# Mutating a nanobody against an NTF2-related export protein

The target is an NTF2-related export protein from Chelicerata, possibly a single domain of it.

Target sequence: MTDKRSKVDLSGQSGIDFSKLFYETMDKKRHLVSNLYLDTATLVWNGNPYQGKENISKFYETLPVSSTDIRSVDAQPILDEYVQGQTTVLVSVSGIVKFTGRSSTLYSESFLLTAQQGSSGNVWKIVSDCFRFHETLS

Starting nanobody (VHH) sequence: DVQLQASGGGSVQAGGSLRLSCVASQNISDIPLMGWYRQVPGSQRERVALIFVIVKIYAGSVEGRFTISRDNAKNSIYLQMNNLKPEDSAVYYCRAYGRGGYWGQGTQVTVSS

Predicted structure:
């Protein structure tokens, strides 16, 4: 429980793996996606804030079915500790999302993730999430 | 490339206040995570405060005394430092977390007893 060097290695792989899990859950198992968030997490979705896991869940259930194509993932560890016993990673994603009934749209999403130790290893949870649409593809 | 310019450092007596400013050369609306770090010579930089969109996170040693804020219209973040202690003396840096991460130039804060 003393491995600061592992934070860098874990953050790279964990960011990519988390992003894949997140969008697969969002696209195929929407009702489970809020489990990836801390109870106190925040989401800002196109400038609209949602405070707390319950409110995030309610919002996500209002969205149509989606299909997401991830184009890039960049994971950057926050090397200095700010919360004792936790590792924090910023994951920046860009890609294309298609909601049923809408045109495919470029998006960006940033996750502030924290790792918590679980019985079977680290469990990654979203502390804060920011999603923005960009240009609609025509 | 985003360039960051930190300012507002100086010398104050313990119990005093300073306000640090960090101005970015480009639009920060698309940079969700920014923050302040500090460094004493011979030590690693330590995180002082982060702001992720609207969420503010502080080091325990400064919580209740420091306030980070963000003004996207001015491409700036700020650190209001109240009730300063000699232990707060350091070079303060601002950082934008984006593609590759960027550091500003530091501003010296010196707190005397």
């Amino acid at each position: 429980m003393t491995d600061k060097r592992s934070k860098v290695d874990l953050s790279g792989q964990s960011g990519i793996d988390f992003s894949k899990l997140f969008y697969e859950t969002m696209d195929k198992k929407r009702h489970l996606v809020s489990n990836l968030y801390l109870d106190t997490a925040t989401l800002v979705w196109n400038g609209n804030p949602y405070q707390g896991k319950e409110n995030i869940s309610k919002f996500y259930e209002t969205l149509p079915v989606s299909s997401t194509d991830i184009r890039s993932v960049d994971a950057q560890p926050i090397l200095d500790e700010y919360v004792q016993g936790q590792t924090t990673v910023l994951v920046s994603v860009s890609g294309i999302v298609k909601f049923t009934g809408r045109s495919s749209t470029l998006y960006s999403e940033s996750f502030l993730l924290t790792a918590q130790q679980g019985s079977s290893g680290n469990v990654w949870k979203i502390v804060s999430d920011c999603f923005r649409f960009h240009e609609t593809l025509s | 490339d985003v360039q960051l310019q930190a300012s507002g450092g100086g010398s104050v007596q313990a119990g005093g206040s300073l306000r640090l400013s960090c101005v970015a050369s480009q639009n920060i609306s698309d940079i969700p995570l920014m923050g302040w770090y500090r460094q004493v010579p011979g030590s690693q930089r330590e995180r002082v405060a982060l702001i992720f969109v609207i969420v503010k996170i502080y080091a325990g040693s400064v919580e209740g005394r420091f306030t980070i804020s963000r003004d996207n219209a001015k491409n700036s973040i700020y650190l209001q430092m109240n009730n300063l202690k000699p232990e707060d003396s350091a070079v303060y840096y601002c950082r934008a977390y984006g593609r590759g991460g960027y550091w500003g130039q530091g501003t010296q804060v010196t707190v005397s007893s």

The site lies mostly on the target's β-strands, where nonpolar residues such as V44, L90 and L112 mix with polar and charged ones such as Q76, S128 and R132. Loops add I78, L79 and H134. Numbering runs sequentially along each chain and follows no antibody scheme.

All structures and outcomes here are predicted by a model, not measured, and real binding may differ. Each variant is built on the best design so far, called the baseline, and compared with it.

## The binder's CDR loops

The first variant carries F52S in CDR2. The model cannot place the starting nanobody reliably, so the partners of F52 are unknown. Predicted binding is weaker. The variant's placement is also uncertain, leaving no contacts to explain the result.

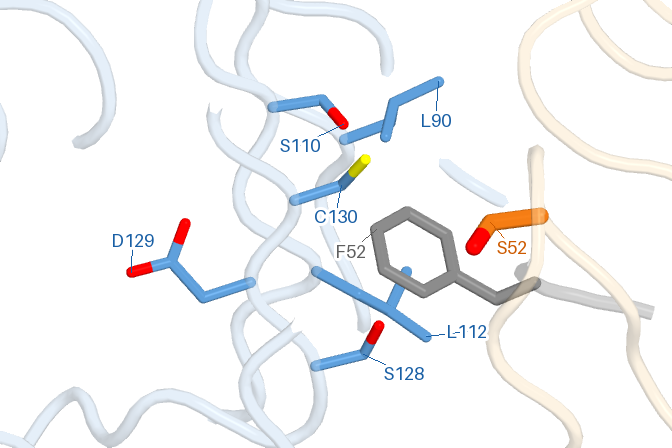
F52S, with the old side chain in gray, the new one in orange, and target residues L90, S110, L112, S128, D129 and C130 in blue. Each close-up shows one of several predicted models, with close polar atoms joined by dashes; the description keeps to bonds found in a majority of the models.

V53M/G100N changes CDR2 and CDR3 together, again at positions with no known partners. By the model, this variant is less likely to bind. It has no dependable pose, and the effects of the two mutations cannot be separated.

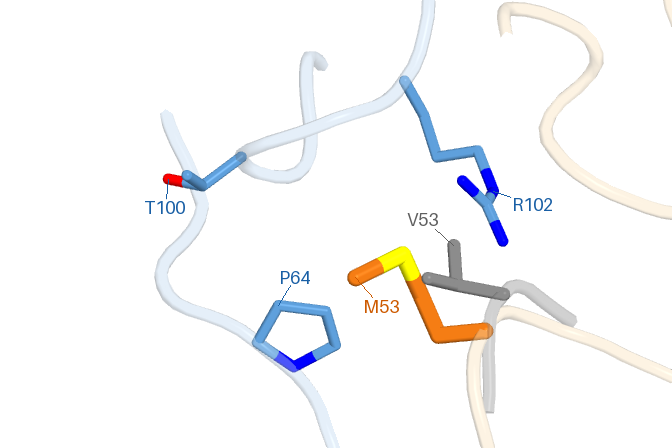
V53M, with the old binder laid onto the new pose and target residues P64, T100 and R102 drawn.

Y97D replaces an aromatic CDR3 residue, whose contacts are likewise unknown, with a small acidic one. Predicted binding weakens, and the starting design remains the baseline. The model still cannot settle on a placement, so it offers no structural reason.

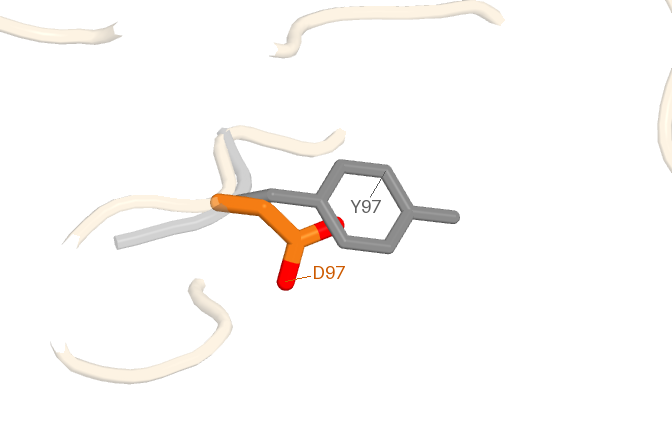
Y97D, with the old binder laid onto the new pose and no target residue near enough to draw.

D30W/Y97F swaps an acid in CDR1 for tryptophan and removes the hydroxyl at position 97. Neither old residue has known partners. Predicted binding is stronger, and the pair becomes the baseline. A well-defined complex now appears: W30 rests against target R132, and F97 against target I78 and L90. Tryptophan offers arginine a broad, flat surface, while phenylalanine suits aliphatic neighbors. Either or both could account for the gain.

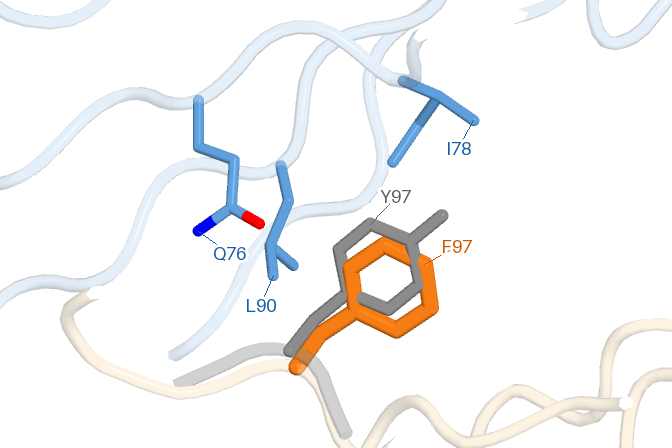
Y97F beside target residues Q76, I78 and L90.

## The strand surface and target R132

F52K puts a charge where the baseline's ring lies across target L90, S110, L112, S128, D129 and C130. The model finds the variant far less likely to bind and can no longer place it reliably. A flexible, charged chain is probably a poor substitute for a flat ring covering these strands, even with acidic D129 nearby.

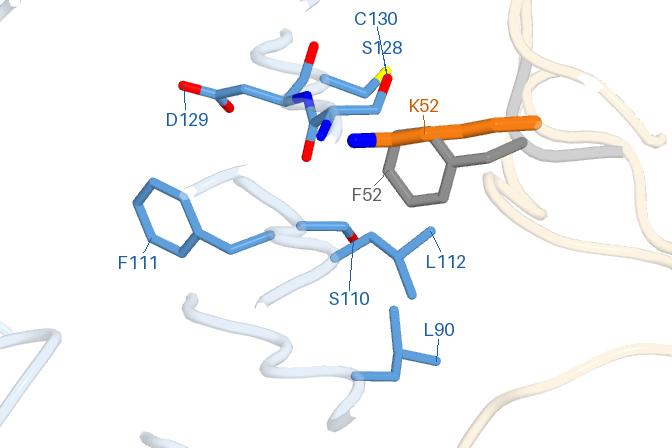
F52K laid onto the earlier design's pose, among target residues L90, S110, F111, L112, S128, D129 and C130.

S29L enlarges a CDR1 serine that only grazes target R132. Predicted binding is much stronger, and L29 is carried forward. The leucine lies against R132, plausibly using the nonpolar stretch of the arginine side chain. Elsewhere, binder R99 gains packing and a salt bridge with target D74, so some of the benefit may come from a shift in the wider interface.

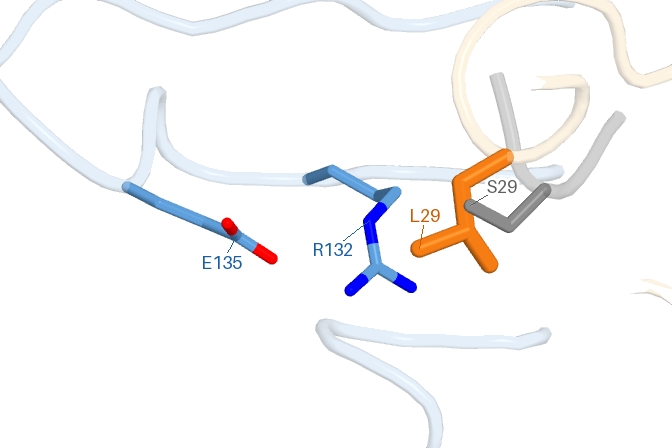
S29L beside target residues R132 and E135.

## Around target Q76, I78 and L90

L33H/F97D alters two neighbors of target L90: L33 in CDR1, and F97, which also meets target I78. Predicted binding falls steeply, and the pose becomes uncertain. Burying polar or charged groups against this hydrophobic patch would cost them their contact with water, a likely explanation that does not single out either mutation.

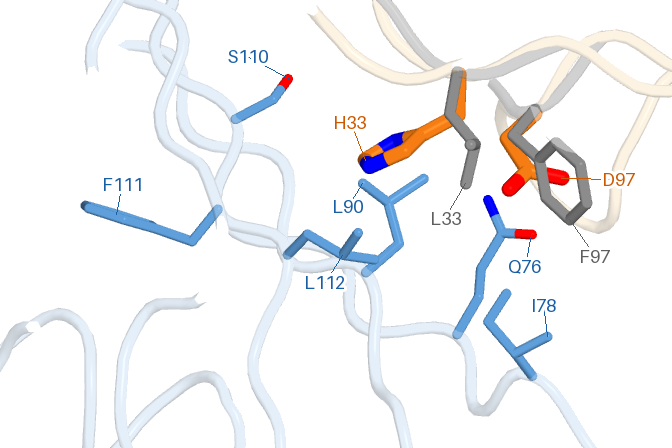
L33H/F97D laid onto the earlier design's pose, with target residues Q76, I78, L90, S110, F111 and L112.

F52N/G98H replaces the ring on the strands and a CDR3 glycine whose backbone hydrogen-bonds to target Q76. This variant is much less likely to bind, by the model, and has no reliable placement. Asparagine may cover too little surface, and histidine may crowd the loop or change its backbone shape.

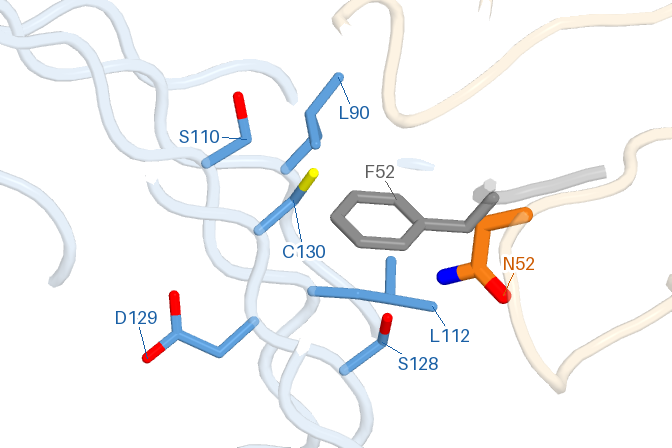
F52N with target residues L90, S110, L112, S128, D129 and C130.

F97L exchanges the ring against target I78 and L90 for a smaller hydrophobic side chain. The result is weaker predicted binding. L97 only brushes target Q76, I78 and L90, which suggests that hydrophobicity alone is insufficient and that the position needs the reach of the ring.

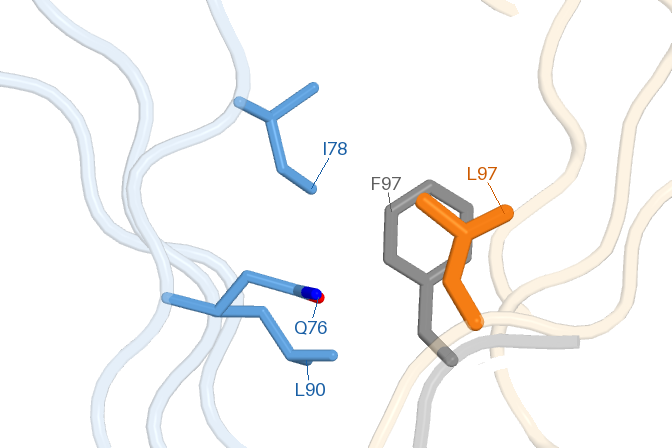
F97L near target residues Q76, I78 and L90.

F52L/F97Y makes conservative changes to both phenylalanines, one on the strand surface and the other against target I78 and L90. Predicted binding is far weaker, with no trustworthy pose. Leucine may underfill its space, and tyrosine may bring a hydroxyl into nonpolar surroundings, but their shares of the loss are unknown.

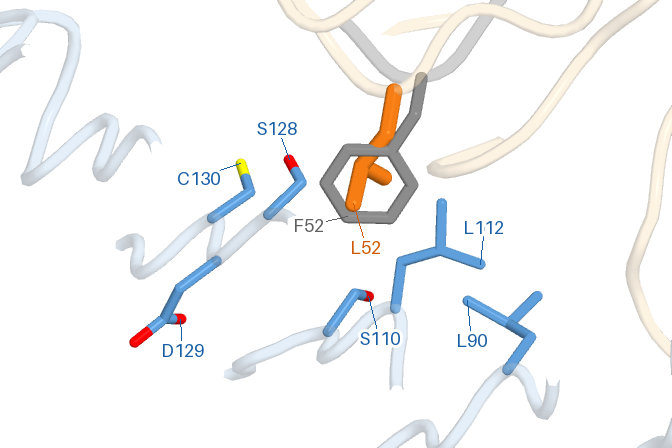
F52L among target residues L90, S110, L112, S128, D129 and C130.

F52V places a short, branched side chain where the ring spans target L90, L112, C130 and their neighbors. The model rates binding as much less likely and loses the defined pose. Since valine is also nonpolar, the size and shape of phenylalanine probably matter here.

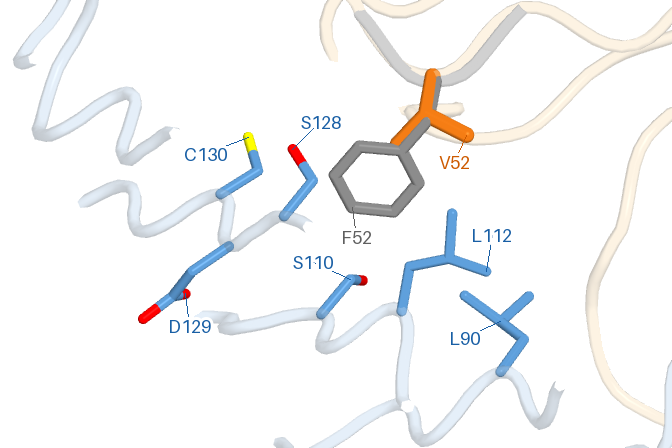
F52V laid onto the earlier design's pose, with target residues L90, S110, L112, S128, D129 and C130.

## Around target R132, T42 and S128

L29D substitutes an acid for the leucine lying against target R132. Predicted binding drops sharply. Despite their opposite charges, D29 makes only glancing contact with R132. Packing also disappears between binder P32 and target S110, binder F52 and target L90, and binder R99 and target D74. Like serine, aspartate seems too short and polar to lie along the arginine, and the effect appears to spread across the interface.

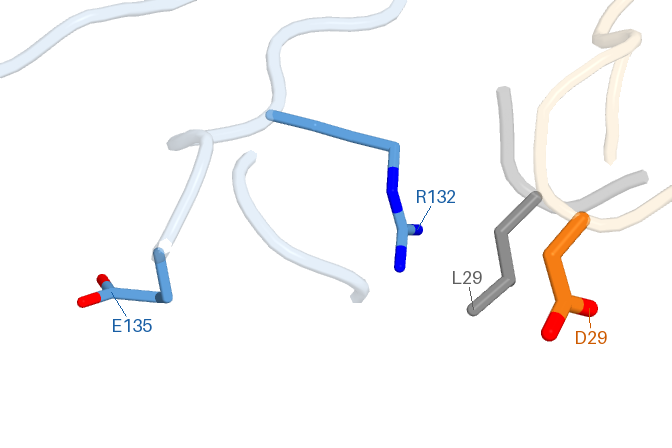
L29D beside target residues R132 and E135.

V55T swaps a methyl for a hydroxyl on a CDR2 residue that rests against target T42. By the model, the variant is more likely to bind, and it becomes the baseline. T55 forms a hydrogen bond with target S128. Threonine keeps nearly the shape of valine, so this added polar contact is the likely benefit.

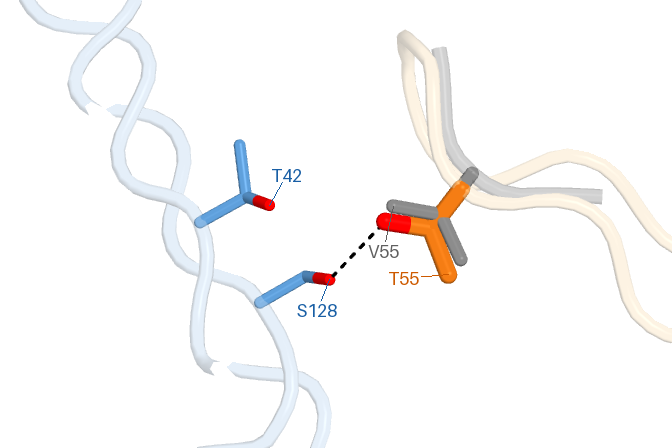
V55T with target residues T42 and S128.

F52L/T55G changes the ring, which in this baseline also reaches target F111, and removes the side chain bonded to target S128. Predicted binding is much weaker, and the placement is again unreliable. Reduced packing, the missing hydroxyl and a more flexible CDR2 could all contribute.

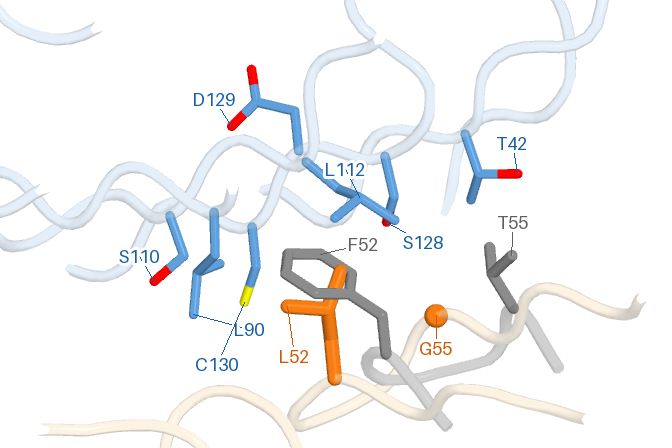
F52L/T55G with target residues T42, L90, S110, L112, S128, D129 and C130.

## From target D74 to R132

F97L/R99A trims two CDR3 residues: F97, against target I78 and L90, and R99, which now only skims target D74. The model makes this variant far less likely to bind. L97 again touches the patch only lightly, A99 has no consistent partner, and binder G98 loses its backbone hydrogen bond to target Q76. The loss exceeds that of F97L alone, hinting that R99 helps position the loop, although the baselines differ.

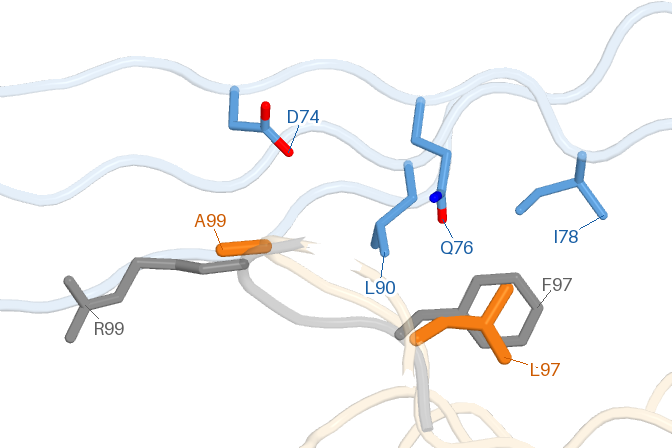
F97L/R99A with target residues D74, Q76, I78 and L90.

L29R/F52M replaces the leucine against target R132 and the ring on the strands with long, flexible side chains. Predicted binding weakens greatly. R29 makes a backbone hydrogen bond to R132 but brings like charges close. M52 keeps target S110, S128 and D129 while losing the nonpolar L90, F111, L112 and C130, and binder P32 also parts from C130. Binder R47 gains a salt bridge to target D80, and binder T55 packs against target S128, without making up the difference. Lost hydrophobic packing is a plausible cause, though neither mutation is isolated.

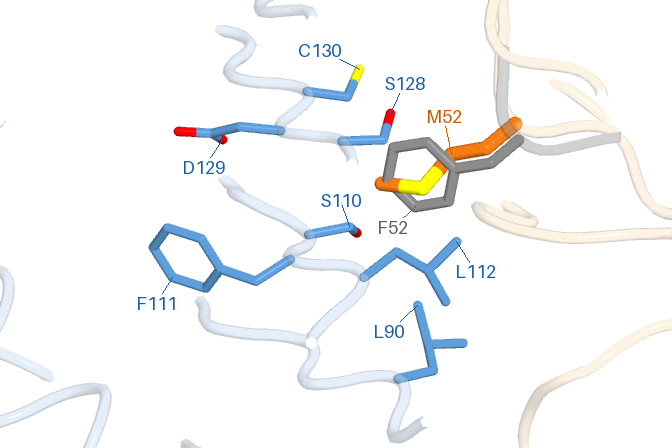
F52M among target residues L90, S110, F111, L112, S128, D129 and C130.

L29K/G101S changes the leucine against target R132 and a CDR3 glycine with no regular target contact. Predicted binding strengthens, and both mutations are kept. K29 preserves the packing against R132 and adds a backbone hydrogen bond, while S101 has no lasting contact. The long lysine chain and the extra bond may outweigh the charge repulsion, but an indirect effect of S101 on its loop cannot be excluded.

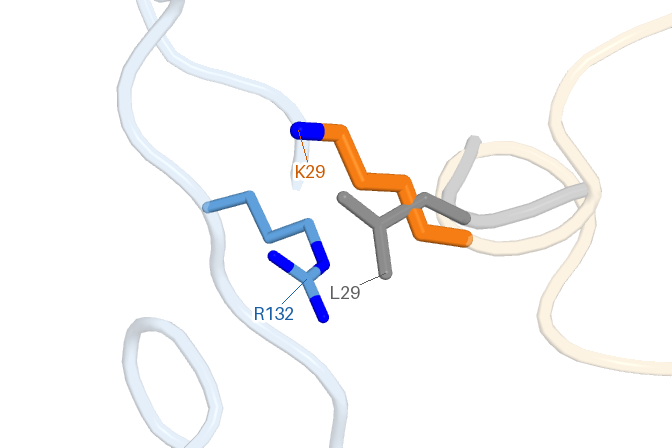
L29K beside target residue R132.

## The whole interface

The best design carries S29K/D30W/V55T/Y97F/G101S. Its predicted binding is far stronger than that of the starting nanobody, and the model is confident in its interface.

Final sequence: DVQLQASGGGSVQAGGSLRLSCVASQNIKWIPLMGWYRQVPGSQRERVALIFVITKIYAGSVEGRFTISRDNAKNSIYLQMNNLKPEDSAVYYCRAFGRGSYWGQGTQVTVSS

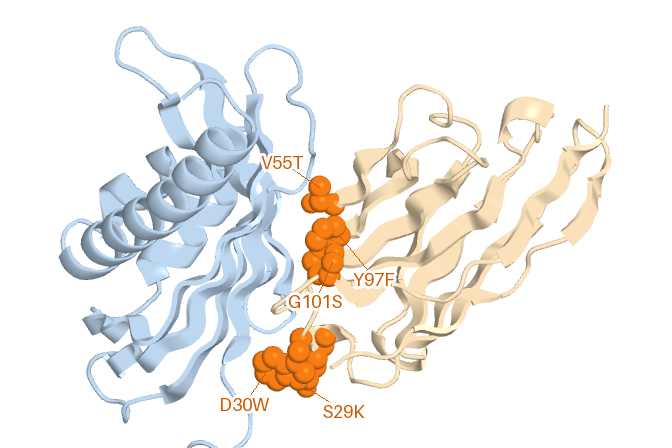
The final complex, with the target in pale blue, the binder in pale orange, and side chains that differ from the start as orange spheres.

The predictions favor a binder anchored by two phenylalanines: F52 across the target strands around L112 and C130, and F97 against target I78 and L90. Binder P32, L33, V53 and I54 add nonpolar packing around them. At target R132, the favored arrangement is W30 beside a position 29 side chain that packs along the arginine, as leucine and lysine do. Threonine at position 55 supplies a hydrogen bond to target S128, and the backbone of binder G98 supplies one to target Q76.

The predictions argue against replacing either phenylalanine with a smaller, flexible or charged residue. They also argue against a short, polar residue at position 29, even one whose charge complements target R132.